Mutating a nanobody against an NttA domain-containing protein

The target is a T2SS substrate NttA domain-containing protein from Pseudomonadota, or possibly one domain of it: MNVFNFGRMAGCLFLTVSIPAMANEVSREDWMNGMATALPAYFCKSDQYFRQCFNVTQIECEEMALSTTRICLAQNKNKLPAKLAMPDDGRQWGTVIGRCAGSAYGVSLHKKAVNSSKCNNADNWK

The starting nanobody, numbered sequentially along its chain, is: QVQLQESGGGLVQAGGSLRLSCTVSGRTSGAYALGWFRQAAGKGREFVAAMAWGSDSTYHTDSVKGRFTISKDSAKNTMYLQMNSLKPEDTAVYYCAHAFFFWSVNEESDVENWGQGTQVTVSS

A model of the two together, with the target as the first chain:
Amino acid sequence: MNVFNFGRMAGCLFLTVSIPAMANEVSREDWMNGMATALPAYFCKSDQYFRQCFNVTQIECEEMALSTTRICLAQNKNKLPAKLAMPDDGRQWGTVIGRCAGSAYGVSLHKKAVNSSKCNNADNWK
Amino acid sequence: QVQLQESGGGLVQAGGSLRLSCTVSGRTSGAYALGWFRQAAGKGREFVAAMAWGSDSTYHTDSVKGRFTISKDSAKNTMYLQMNSLKPEDTAVYYCAHAFFFWSVNEESDVENWGQGTQVTVSS
Repeated sequence: MNVFNFGRMAGCLFLTVSIPAMANEVSREDWMNGMATALPAYFCKSDQYFRQCFNVTQIECEEMALSTTRICLAQNKNKLPAKLAMPDDGRQWGTVIGRCAGSAYGVSLHKKAVNSSKCNNADNWK
Repeated sequence: QVQLQESGGGLVQAGGSLRLSCTVSGRTSGAYALGWFRQAAGKGREFVAAMAWGSDSTYHTDSVKGRFTISKDSAKNTMYLQMNSLKPEDTAVYYCAHAFFFWSVNEESDVENWGQGTQVTVSS
């Protein structure tokens, strides 16, 4: 029997403090959930390649981007560290997932690709 | 467009505390990351702290670690910066910032929207 169990009713009051935000880390699960929300919204901004260069509505863009983002997150889950050091790990893995999801988006919607001088010139897109 | 409104700035003595608020309005579906920057007179705007809106995840610049705490009240669409143990070098205009990605809100060039700023002055 340890001291923590004996002080449980009084000791819980002592342990109710807010956890300080001292660590610059995020759990893999929290990071993946945030990425699933952010990446489709980013891809489907009105000025973005994935919105402008495919014959899709806003909703179709977001649905496809979410689907490919989730697939790419699942494929990389075992490679992601259990905790990501912010911001550098987040940026590194954000690039990995973004490239994977963007490639899968283009493959999935290849029949809807817009063939225009703007869309066919990589220099117009970043 | 996401719109950001800061409040809570003012004059405080060194060692004191102040809480800044940032109220978020507009198109907030998928509000992804919020943060605080500050700009001292004659200097560039520098990152202070960031928060993922969909979770409790945060990160800070080293100079405020242990002194500043970022938090939120989702019911009020408000992010807070609690500033404790204030020093004269914390004197600056503080800005609320919005970006899509939690890891990129610390980069000024990746910020999508800014608030108007609120002045914090720490006297000795």

Every structure and binding outcome here is a computed prediction, with no affinity measurement behind it.

Step 1. We begin in CDR3 with W to F at position 103. The tryptophan lies against target W31, M35, P87, G90, R91 and G94, and its backbone hydrogen-bonds to R91. Predicted binding is greatly reduced, and we keep the starting design. The variant cannot be placed reliably, so we have no contacts to read. One possibility is that this site dislikes a side chain with no polar group.

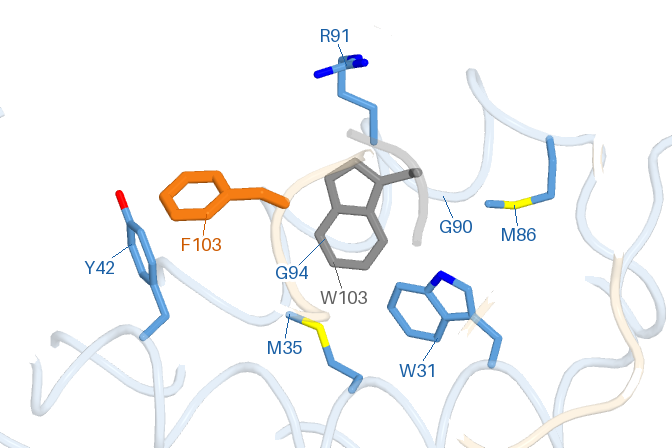
W to F at position 103, overlaid on the earlier pose near target W31, M35 and R91, with the old side chain gray, the new one orange and target residues blue. Throughout, dashed lines are the polar contacts of just the one model drawn; a bond that most other predictions lack is treated as absent in the text.

Step 2. Also in CDR3, we try F to I at position 101. This ring rests on a helical patch of the target: M35, A38, L39 and Y42. Predicted affinity falls sharply, and no dependable binding arrangement emerges. Isoleucine is still hydrophobic, so the patch probably needs the breadth of a ring as well.

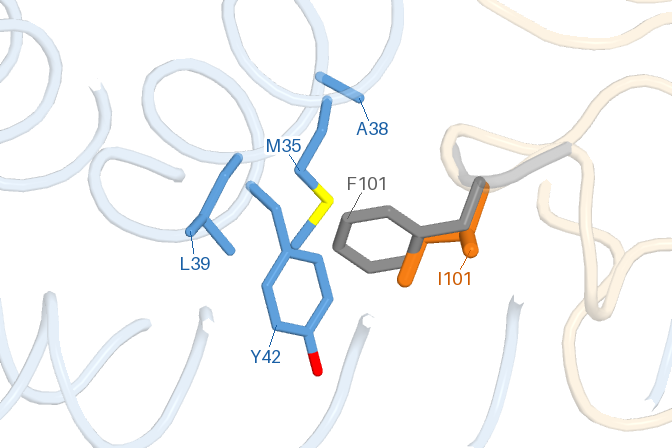
F to I at position 101, overlaid on the earlier pose beside target M35, A38, L39 and Y42.

Step 3. Next door comes F to Y at position 100, where the phenylalanine touches target A41, Y42 and K45. The calculation strongly favors this mutation, and it becomes the current lead. Tyrosine touches the same three residues, so the contacts alone don't explain the gain. Its hydroxyl may suit the partly polar surroundings of Y42 and K45.

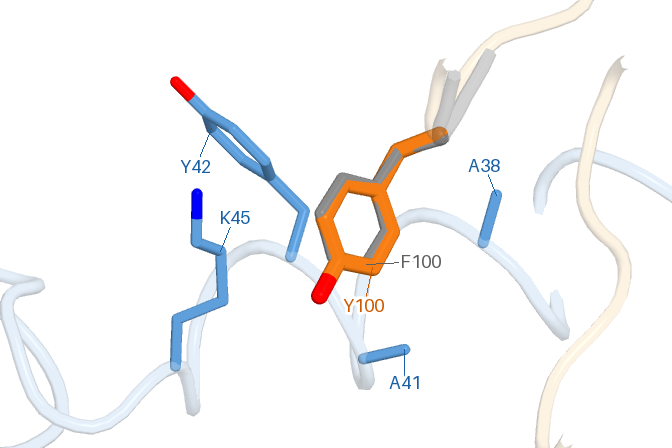
F to Y at position 100, with target A41, Y42 and K45.

Step 4. Now we reverse a charge in CDR3, with E to R at position 107. In the current lead, the glutamate forms a salt bridge with target R91. Predicted affinity increases, and we carry R107 forward with Y100. The arginine lies against R91, placing two positive charges close together, while binder W103 loses touch with target M35. Arginines can stack their flat ends, which might help, but these contacts offer no clear explanation.

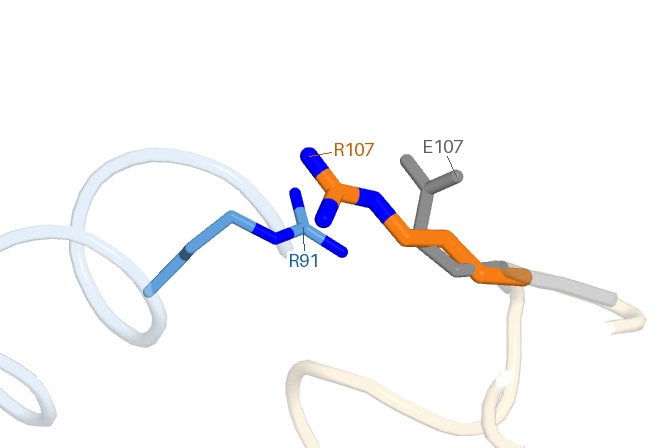
E to R at position 107, with target R91.

Step 5. We take Y to W at position 100, replacing the tyrosine that sits on target A41, Y42 and K45. The variant is inferior by the score, so tyrosine stays. Tryptophan reaches all three partners, which suggests that a larger ring cannot make up for losing tyrosine's shape or hydroxyl.

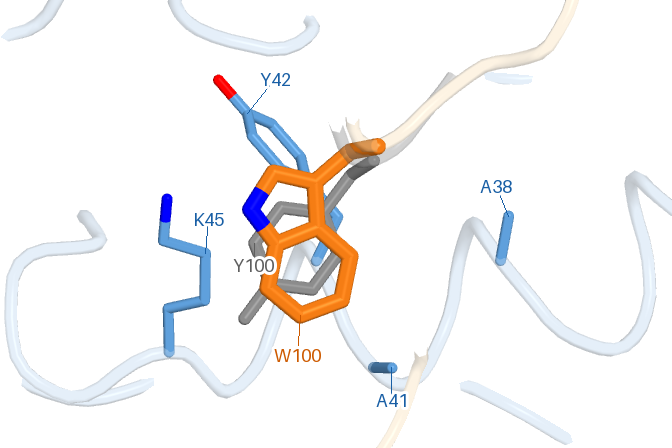
Y to W at position 100, with target A41, Y42 and K45.

Step 6. Over in CDR2, the mutation is Y to I at position 59. This tyrosine bridges target N24 and the M86–P87 pair. Predicted affinity decreases steeply. Isoleucine holds on to N24 alone. In CDR3, N106 parts from target P87 and R107 from target R91, although W103 regains M35. The short, branched side chain seems unable to span the site, and the neighboring loop may shift as a result.

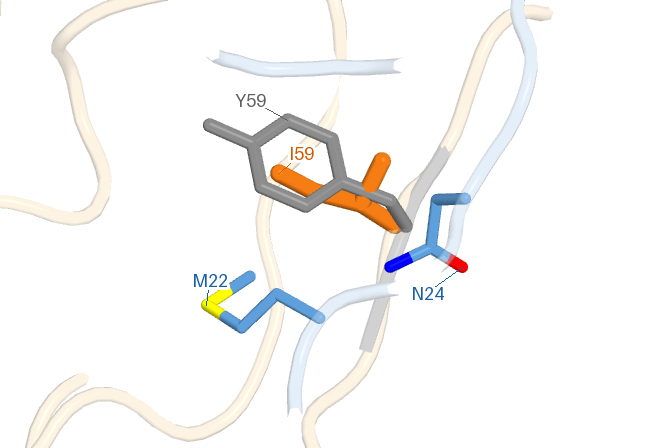
Y to I at position 59, with the old binder overlaid on the new pose near target M22 and N24.

Step 7. At the same site we try Y to G at position 59, removing the side chain that meets target N24, M86 and P87. This is heavily disfavored by the calculation, which finds no trustworthy placement for the binder. Glycine presumably leaves a gap, and it may also loosen the backbone.

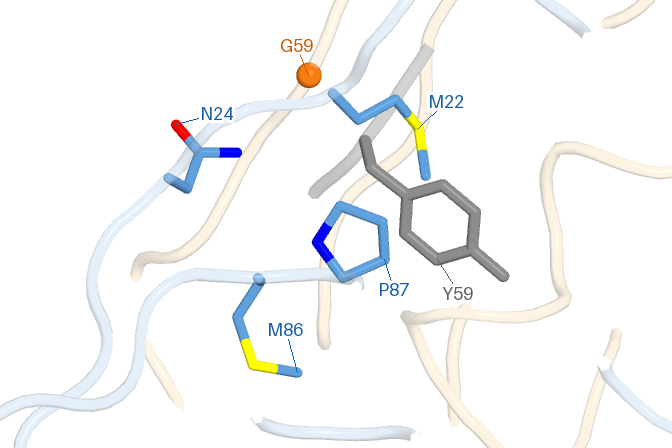
Y to G at position 59, with target N24, M86 and P87.

Step 8. Back in CDR3, we make W to Y at position 103. In the current lead, the tryptophan touches target W31, M86, G90, R91 and G94. It hydrogen-bonds to the backbone of G90, and its own backbone bonds to R91. Predicted binding is essentially unchanged, and the lead stands. Tyrosine keeps G90, R91, G94 and the bond to R91, but gives up the rest. Tryptophan's full bulk therefore looks dispensable. The hydroxyl may be why tyrosine fares better than phenylalanine did, though that mutation was made in a different background.

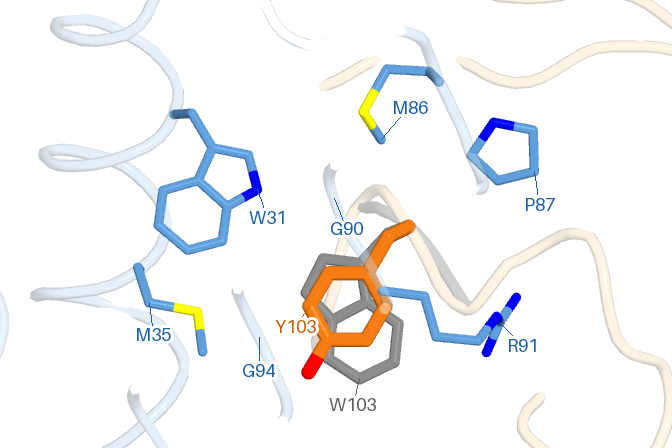
W to Y at position 103, with target W31, M86, G90, R91 and G94.

Step 9. Here the mutation is Y to L at position 100, the binder's contact with target A41, Y42 and K45. Predicted binding is much reduced. Leucine touches only Y42, and renewed contact between binder W103 and target M35 does not compensate. Reaching all three partners appears to take an aromatic ring.

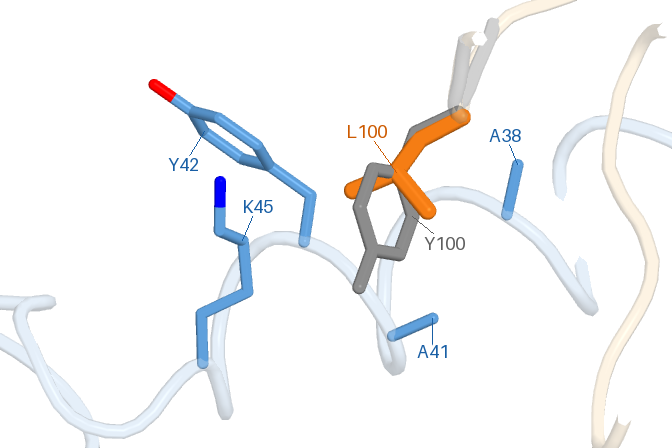
Y to L at position 100, with target A41, Y42 and K45.

Step 10. We turn to F to S at position 101, the ring covering target M35, A38, L39 and Y42. By the score the variant is far inferior, and its position on the target is uncertain. A small polar serine would leave this hydrophobic patch uncovered. Together with the isoleucine result, that points to a need for a broad nonpolar face.

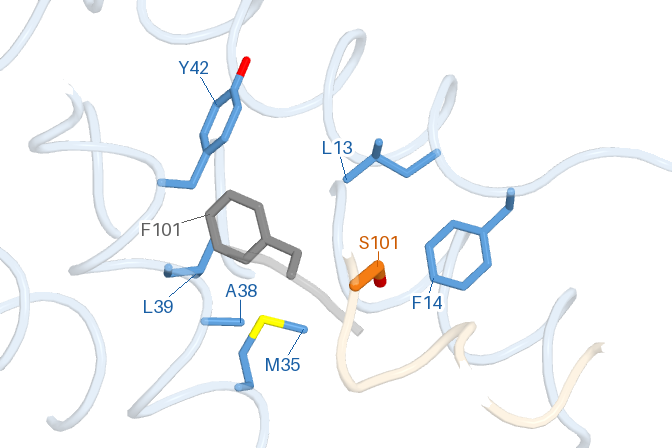
F to S at position 101, with target M35, A38, L39 and Y42.

Step 11. In CDR2 we try Y to M at position 59, again changing the residue that spans target N24, M86 and P87. Predicted affinity falls a long way. Methionine retains only N24, and binder S57 loses target V26, while W103 picks up M35. A flexible chain is apparently no substitute for a flat ring against M86 and P87.

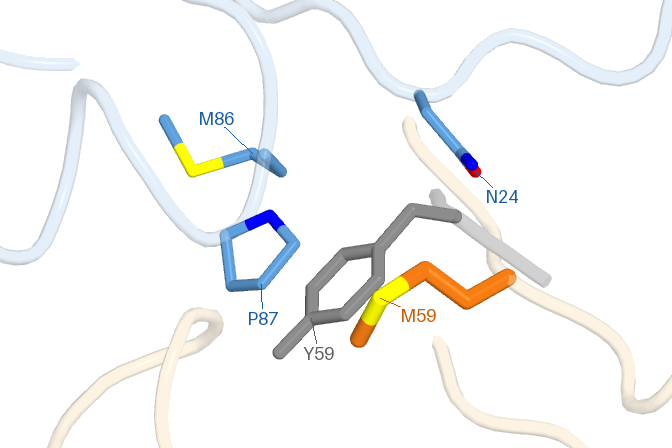
Y to M at position 59, with target N24, M86 and P87.

Step 12. Then comes Y to W at position 59, putting a different aromatic where tyrosine meets target N24, M86 and P87. The calculation strongly disfavors it, and we keep the current lead. Yet all three contacts survive, binder S57 gains a hydrogen bond to target D30, and W103 touches M35. The contacts don't account for the loss. Across all four replacements, the likeliest reading is that tyrosine's particular size and hydroxyl matter.

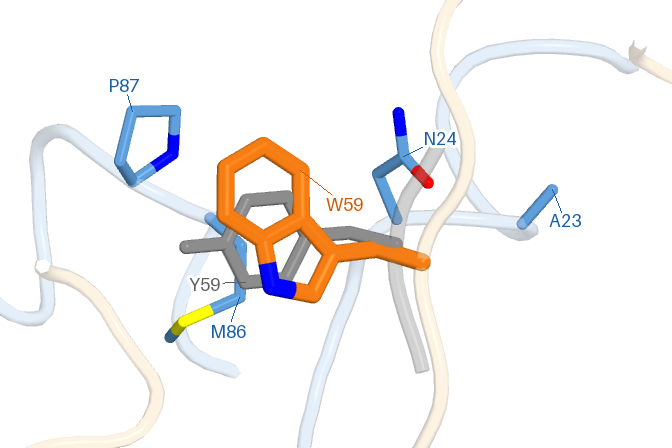
Y to W at position 59, with target N24, M86 and P87.

Step 13. We make W to E at position 103. The tryptophan lies against target W31, M86, G90, R91 and G94, with hydrogen bonds to G90 and, through its backbone, R91. Predicted binding is improved, and this becomes the current lead. Glutamate hydrogen-bonds to target W31, touches P87, G90 and R91, and preserves the backbone bond. Its negative charge may also suit the nearby arginines, though no salt bridge appears. Considering F, Y and E together, we can infer that a well-placed polar group counts for more here than bulk.

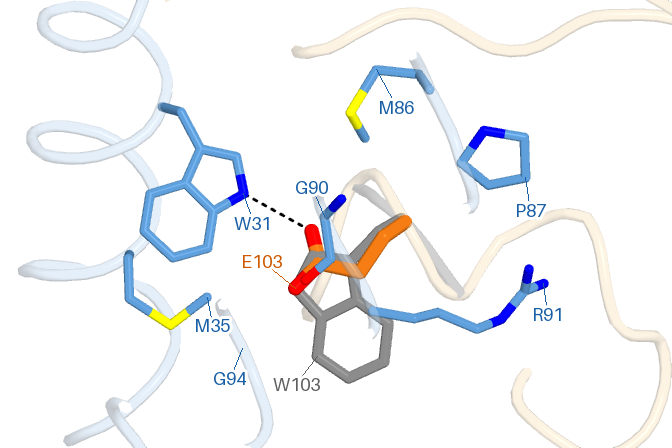
W to E at position 103, with target W31, P87, G90 and R91.

Step 14. In CDR1 we try S to H at position 29, where the serine makes no lasting contact with the target. Predicted affinity stays about level, so serine remains. Histidine finds no steady partner either, which is probably why it matters so little.

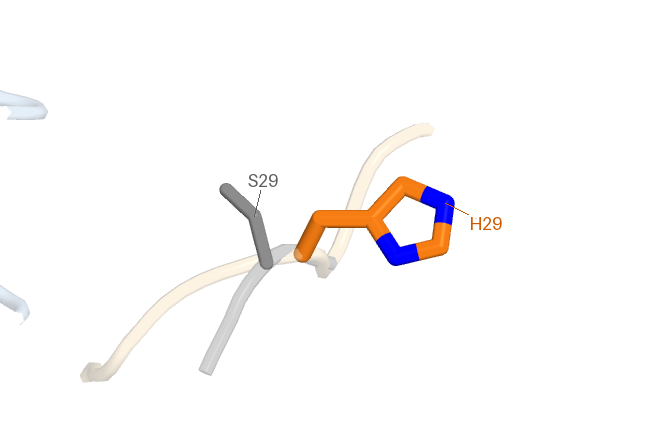
S to H at position 29, with no target residue near enough to be drawn.

Step 15. In CDR3 we make N to Y at position 106. The asparagine touches target P87 and hydrogen-bonds to R91. Predicted affinity decreases sharply, and the lead is retained. Tyrosine keeps P87 and reaches M22, but the bond to R91 is gone. Binder Y59 also loses P87, and S57 loses V26. The large ring probably crowds CDR2 away from its partners.

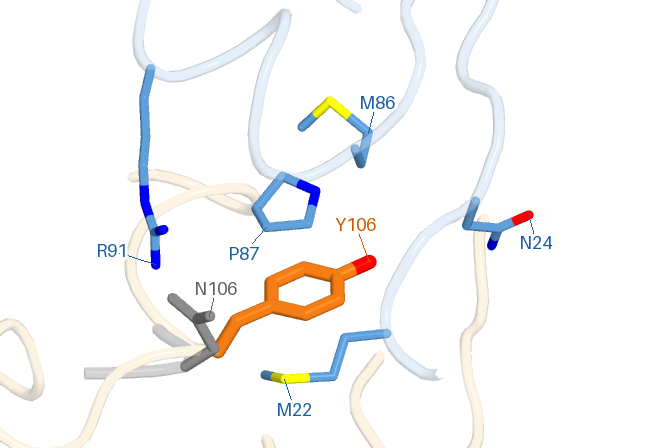
N to Y at position 106, with target M22, P87 and R91.

The best design overall is the one from step 13, carrying Y100, E103 and R107. Its modelled interface is confident, and it is far superior to the start by the score.

Its sequence is: QVQLQESGGGLVQAGGSLRLSCTVSGRTSGAYALGWFRQAAGKGREFVAAMAWGSDSTYHTDSVKGRFTISKDSAKNTMYLQMNSLKPEDTAVYYCAHAYFFESVNRESDVENWGQGTQVTVSS

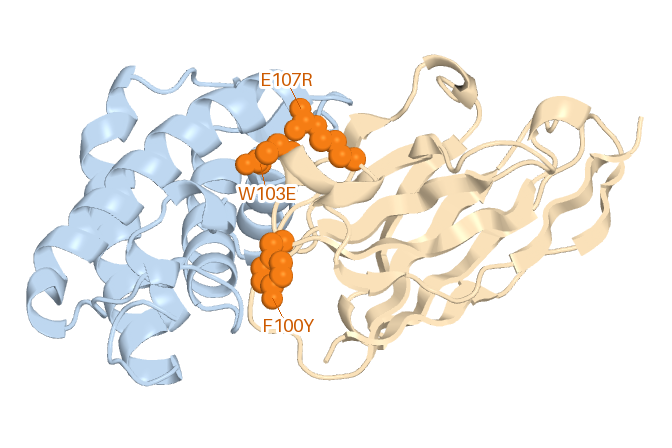
The whole final complex, with the target pale blue, the binder pale orange and the side chains that differ from the start as orange spheres.

So what does this target want? The predictions favor aromatic rings at three binder positions: Y100 on target A41, Y42 and K45; F101 on the hydrophobic patch of M35, A38, L39 and Y42; and Y59 across N24, M86 and P87. Around target W31 and R91 they favor polar side chains, with E103 bonding to W31, a compact N106 bonding to R91, and arginine over glutamate at 107, for reasons that remain unclear. Binder H60's backbone bond to N24, F102 on V26 and M86, and E112's salt bridge with K45 also contribute contacts, but are untested.

The predictions argue against nonaromatic replacements at 59, 100 or 101, tryptophan at 59 or 100, phenylalanine at 103, and a bulky ring at 106.